Substitutions in a nanobody designed against a helix-turn-helix conjugative transposon-like domain-containing protein

Target, from Eubacteriales (possibly a single domain of the protein): MVPEIYQGIVAYQSGDSTAAWTLVQKFTPLLKHYAFILHREDGFEDLQCYFLSLLKTLSLERLSSTSDGAIIKYIAISMHIFVFSLQTSFFRLWLDIIEGGFRL

Starting nanobody (VHH): QVQLVESGGGLVRTGGSLRLSCAASGSISSLPLVKWYRQAPGLQREWIATISFFGPNRYASSVEGRFTGSRENEETVYLYLNNLEPEDTAVYYCEVLDPPAPRYYWGQGTQVTVSS

The site was largely helical, with a mostly uncharged surface formed by target C49, Y50, L52, S53, F82 and L86. Beside it lay a charged patch comprising target R40, E41 and D42 in a loop and E45 and D46 in a helix. Numbering is sequential along each chain rather than by an antibody scheme, and all substitutions were made in the binder. All structures and outcomes were computed, so experiments might show different effects on binding.

1. S52T/A101S/Y104F scored far below the starting design. In CDR3, Y104 had hydrogen-bonded to target R40 and D46 and packed against both and L86, while A101 had no stable contact and S52 in CDR2 only grazed target E45. The candidate could not be placed reliably. Loss of the tyrosine hydroxyl was a plausible cause, though it was not isolated.

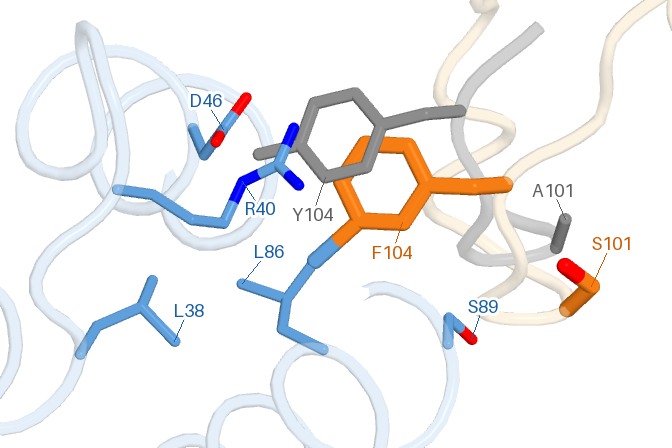
Y104F and A101S beside target R40, D46 and L86, with old side chains in gray, new ones in orange and target residues in blue. Only one of the repeated predictions is pictured each time, with dashes for its possible hydrogen bonds; the text counts only contacts that most of the models share.

2. P32I/F54Y/P99F came out ahead of the starting design in the prediction and became the current lead. The binder shifted, and Y54 in CDR2 kept the phenylalanine's contacts with target C49 and L52 while exchanging W21 and Q48 for S53 and K56. In CDR3, F99 added target C49 and F82 to the proline's Y50 and S53, and nearby L97 and P102 both reached target L86. I32 in CDR1 only brushed target C49, where the proline had packed. Broader aromatic coverage may have helped, but no single substitution could be credited.

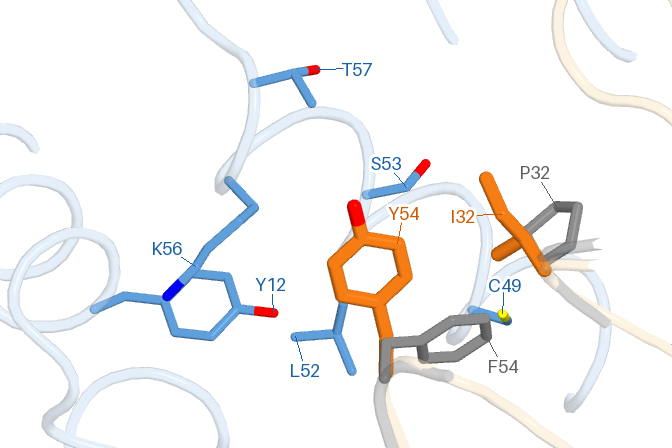
F54Y and P32I near target C49, L52, S53 and K56, with the old binder laid onto the new pose.

3. With L97I/P102V, the modelled interface deteriorated sharply. In the current lead, L97 lay against target D46, F82 and L86, and P102 against target F82, S85 and L86. No dependable pose emerged for the candidate. Since both replacements were hydrophobic, side-chain shape or the proline's restraint on CDR3 may have mattered.

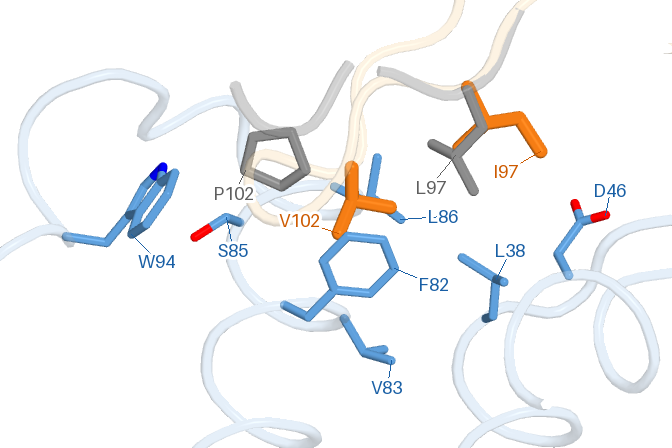
P102V and L97I near target D46, F82, S85 and L86, with the candidate laid onto the earlier pose.

4. G55L was predicted to bind more tightly and was carried forward. The CDR2 glycine had made no lasting contact, whereas leucine packed against target Q48 and C49. As the only substitution, it accounted for the gain, probably by adding nonpolar surface against the helix already engaged by binder Y54.

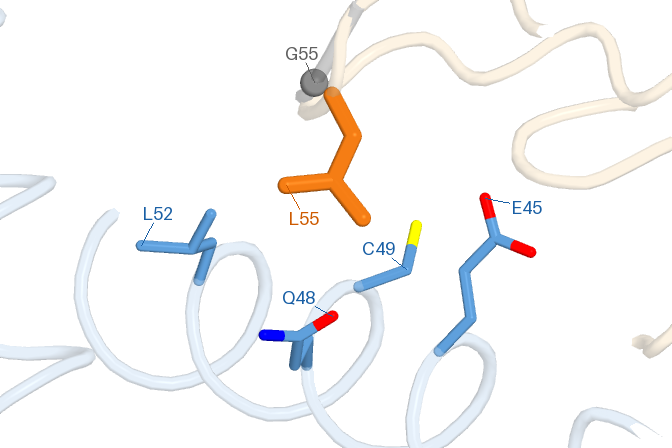
G55L beside target E45, Q48, C49 and L52.

5. F99K/P102M/Y104K fell far behind the current lead in the prediction. Its binding mode was uncertain. Lysines replaced the ring lying against target Y50 and F82 and the ring bonded to target R40 and D46, while methionine replaced a proline whose backbone hydrogen-bonded to target S89. Positive charge may have suited neither the aromatic surface nor the vicinity of the arginine.

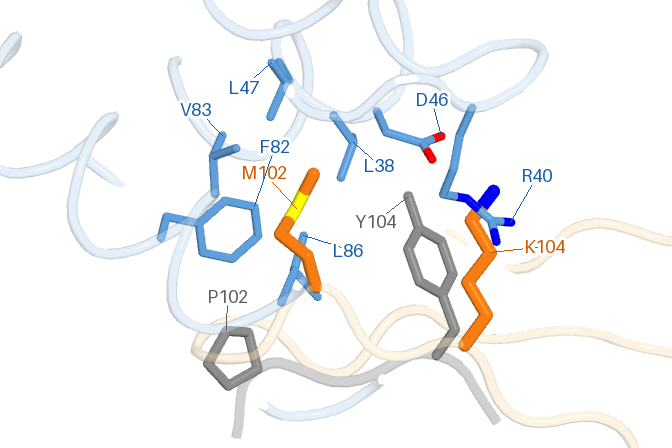
Y104K and P102M near target R40, D46, F82 and L86, superposed on the earlier pose.

6. S30N was predicted to be neutral, and the current lead was retained. Neither serine nor asparagine at this CDR1 position touched the target consistently, as would fit a mild polar exchange outside the interface.

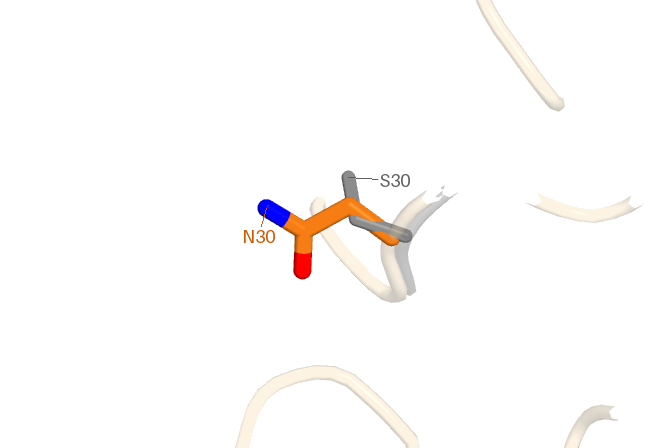
S30N, with no target residue close enough to be drawn.

7. S52E/Y104G scored far below the current lead. The model found no convincing placement for it. Glycine removed the side chain that had engaged target R40, D46 and L86, while glutamate put a larger, charged group where serine had only skimmed target C49. Either could have disrupted the interface.

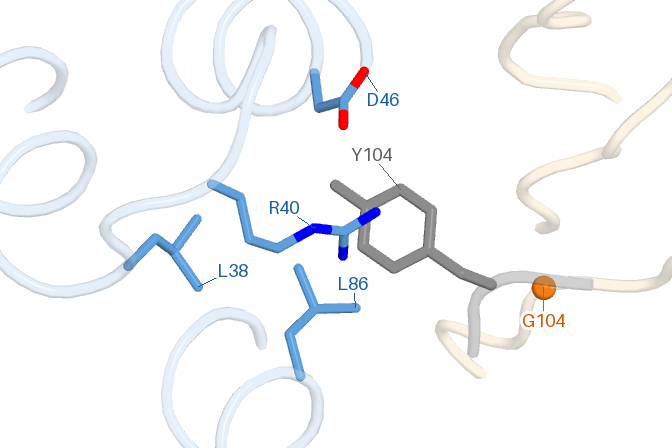
Y104G beside target L38, R40, D46 and L86.

8. Y104R was predicted to bind more weakly than the current lead. Arginine formed a salt bridge with target D46, but lost the tyrosine's packing and brought positive charge close to target R40. The pose moved, with binder I32 gaining target C49 and L52 and binder Y54 losing target C49 and S53. A neutral hydrogen-bonding ring appeared better suited to these oppositely charged neighbours than a cation that complemented only one.

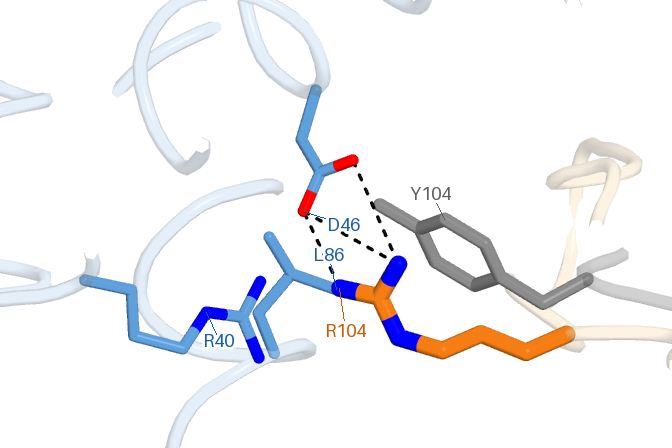
Y104R near target R40, D46 and L86, with the old binder laid onto the new pose.

9. For Y54W/Y104R, the predicted effect was strongly deleterious. No reliable complex was obtained. The decline exceeded that of Y104R alone, suggesting that, at least in this combination, the bulkier tryptophan fitted poorly where tyrosine had lain along target C49, L52, S53 and K56.

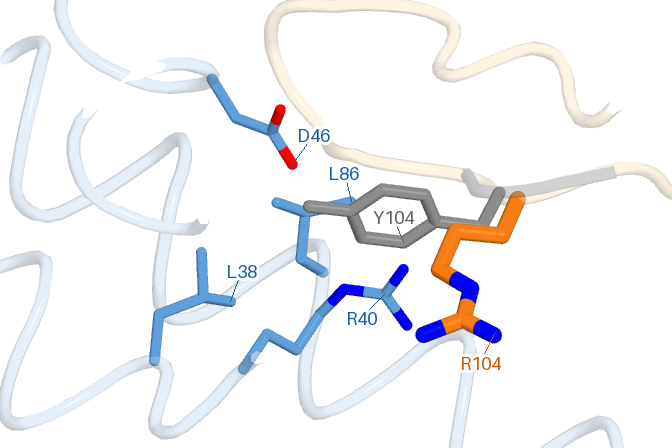
Y104R near target L38, R40, D46 and L86, superposed on the earlier pose.

10. L33E/Y54F/L97I came out far behind in the prediction. Its contacts could not be assigned with confidence. L33 in CDR1 had rested on target D46 and C49, so a glutamate there may have been repelled by the aspartate. Removal of the Y54 hydroxyl or altered branching at binder position 97, shared with candidate 3, could also have contributed.

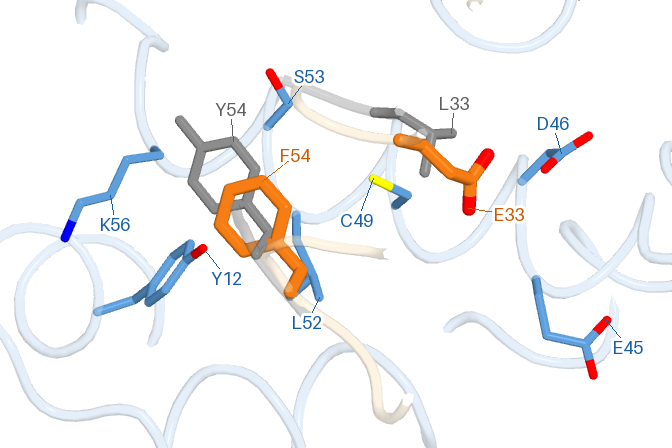
Y54F and L33E beside target E45, D46, C49, L52 and K56.

11. R58H/F99V/P102L was predicted to bind much more weakly. R58 in CDR2 had formed a salt bridge with target E45, which a shorter, mostly neutral histidine would be unlikely to preserve. Binder F99 and P102 had both packed against target F82. Without a trustworthy pose, the effects of charge and packing could not be separated.

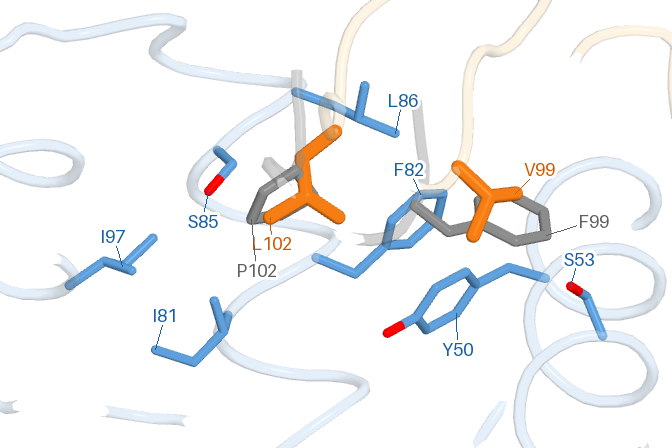
P102L and F99V beside target Y50, S53, F82, S85 and L86.

12. F99L scored below the current lead. Leucine kept target Y50 and F82 but no longer reached C49 or S53, and binder L97 lost target D46 and L86. New contacts elsewhere, including hydrogen bonds from binder K35 to the backbone of target E41 and D42, did not compensate. The ring apparently spanned this surface better than a smaller aliphatic group.

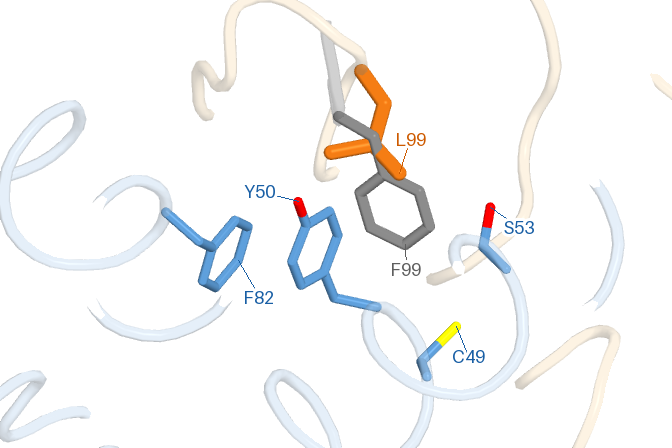
F99L among target C49, Y50, S53 and F82.

13. With Y54V/P102M/R103K, the modelled interface deteriorated greatly. V54 held target C49 and L52 but lost S53 and K56. M102 gained target I81 while giving up L86 and the backbone hydrogen bond to S89. Next to it in CDR3, R103 had packed against target S89, whereas lysine merely grazed L86. Losses in both loops probably contributed.

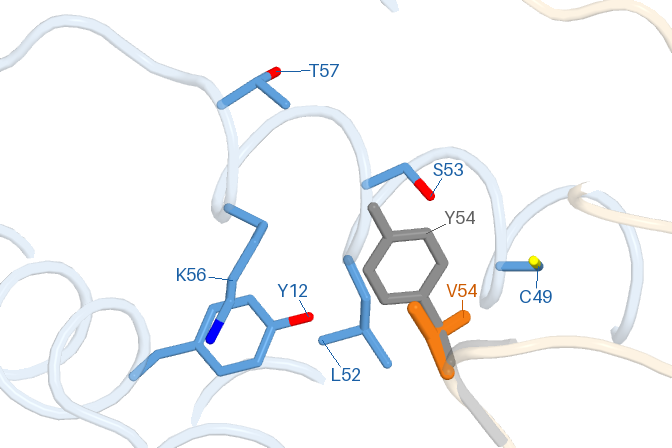
Y54V beside target C49, L52, S53 and K56.

14. K35N was predicted to be severely deleterious. The CDR1 lysine had formed a salt bridge with target D46, and with asparagine the binder had no well-defined placement. Asparagine is shorter and uncharged, so this single substitution pointed to the salt bridge as an anchor of the modelled complex.

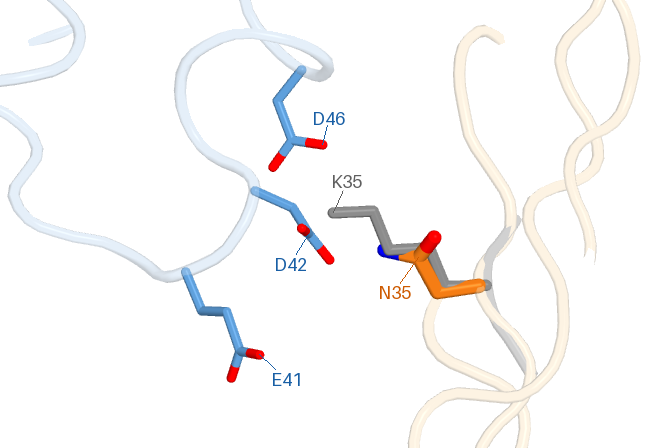
K35N near target E41, D42 and D46, with the candidate laid onto the earlier pose.

15. F53S/A101S scored above the current lead and replaced it. Neither binder position, in CDR2 and CDR3 respectively, made a persistent target contact before or after. Both became more polar, but the contacts did not explain the gain.

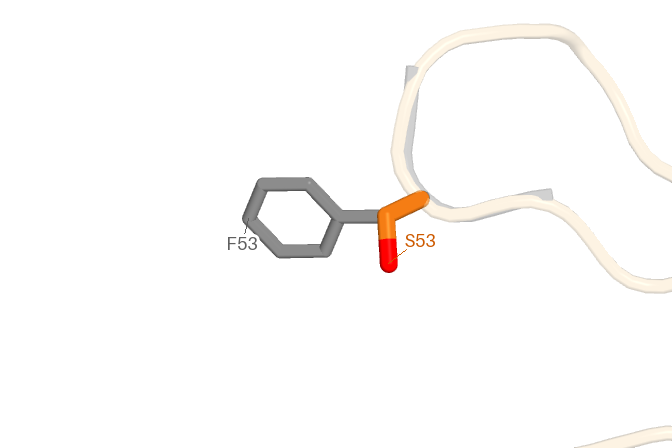
F53S, with no target residue near enough to be shown.

16. F99V came out behind the new lead in the prediction. Like leucine, valine retained target Y50 and F82 but lost C49 and S53, and binder L97 again parted from target D46. The repeated pattern supported the inference that the reach of phenylalanine mattered here, beyond hydrophobicity alone.

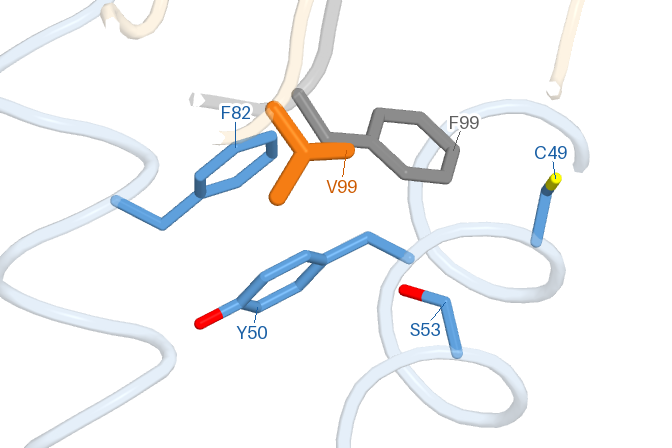
F99V among target C49, Y50, S53 and F82.

17. Y54V/Y104A was predicted to bind far more weakly than the current lead. Its pose was unresolved. Small nonpolar side chains replaced both the tyrosine lying along target C49, L52, S53 and K56 and the one bonded to target R40 and D46, probably depleting separate parts of the interface at once.

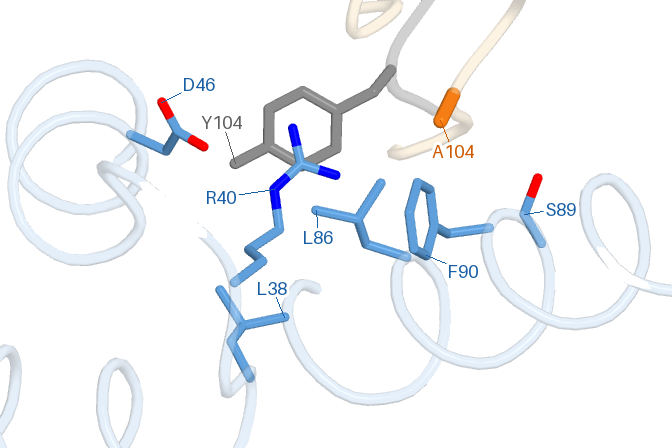
Y104A beside target L38, R40, D46 and L86.

18. Y104R, now made in the lead carrying F53S/A101S, scored far below it. In a shifted pose, arginine packed against target L86 and again sat near the like charge of R40, this time without a salt bridge to D46. New bonds from binder K35 and framework W47 to target D42 did not make up the loss. The approach to target R40 was common to both single arginine candidates and was a likely liability.

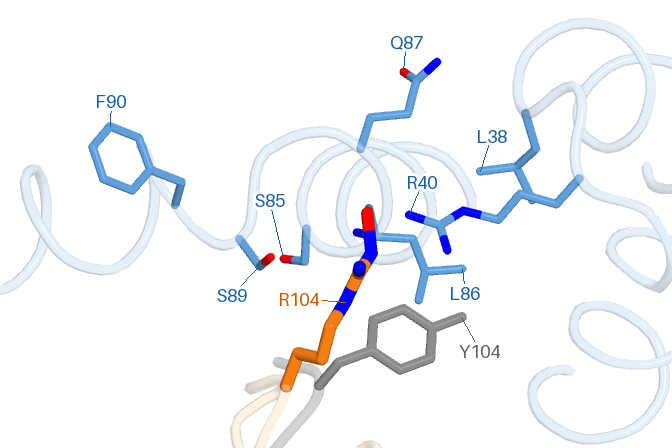
Y104R beside target R40, S85, L86 and S89.

19. Y104G left the candidate far behind the current lead in the prediction. The hydrogen bonds to target R40 and D46 disappeared, and glycine made only glancing contact with target L86 and S89. Binder Y54, L97 and P102 also lost target K56, F82 and L86, respectively, although binder K35 gained contacts in the charged patch. The tyrosine thus seemed to support the wider interface as well as its own contacts.

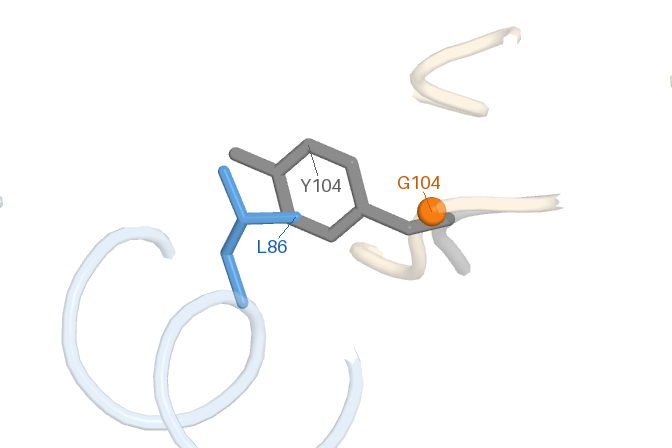
Y104G near target L86, with the old binder laid onto the new pose.

The best design was candidate 15, carrying P32I/F53S/F54Y/G55L/P99F/A101S. It scored far above the starting nanobody, and its interface was predicted with confidence.

Final sequence: QVQLVESGGGLVRTGGSLRLSCAASGSISSLILVKWYRQAPGLQREWIATISSYLPNRYASSVEGRFTGSRENEETVYLYLNNLEPEDTAVYYCEVLDFPSPRYYWGQGTQVTVSS

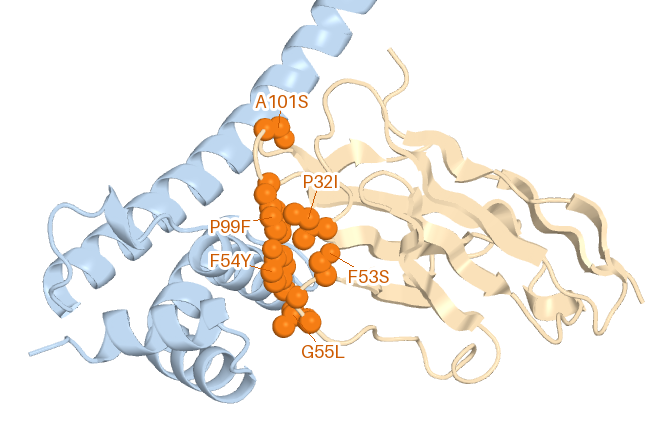
The whole final complex, with the target in pale blue, the binder in pale orange and side chains that differ from the start as orange spheres.

At the charged patch, the predictions favored complementary partners: binder K35 for target D46, and a neutral tyrosine at binder 104 that hydrogen-bonded to target R40 and D46 while packing against L86. Single substitutions at either position could cause large declines. Binder R58 paired with target D42 and E45, and binder E95 with target R40, although neither was tested alone.

On the adjoining helical surface, the predictions favored phenylalanine at binder 99, spanning target C49, Y50, S53 and F82, and leucine at binder 55, which finally rested on target C49 and L52. Binder Y54, L33, L97 and P102 supplied further packing, but the evidence for them, as for the serines at binder 53 and 101, came only from combined substitutions. The predictions argued against replacing K35 with a short neutral residue, reducing F99 to an aliphatic side chain, and removing the Y104 side chain or giving that position a positive charge beside target R40.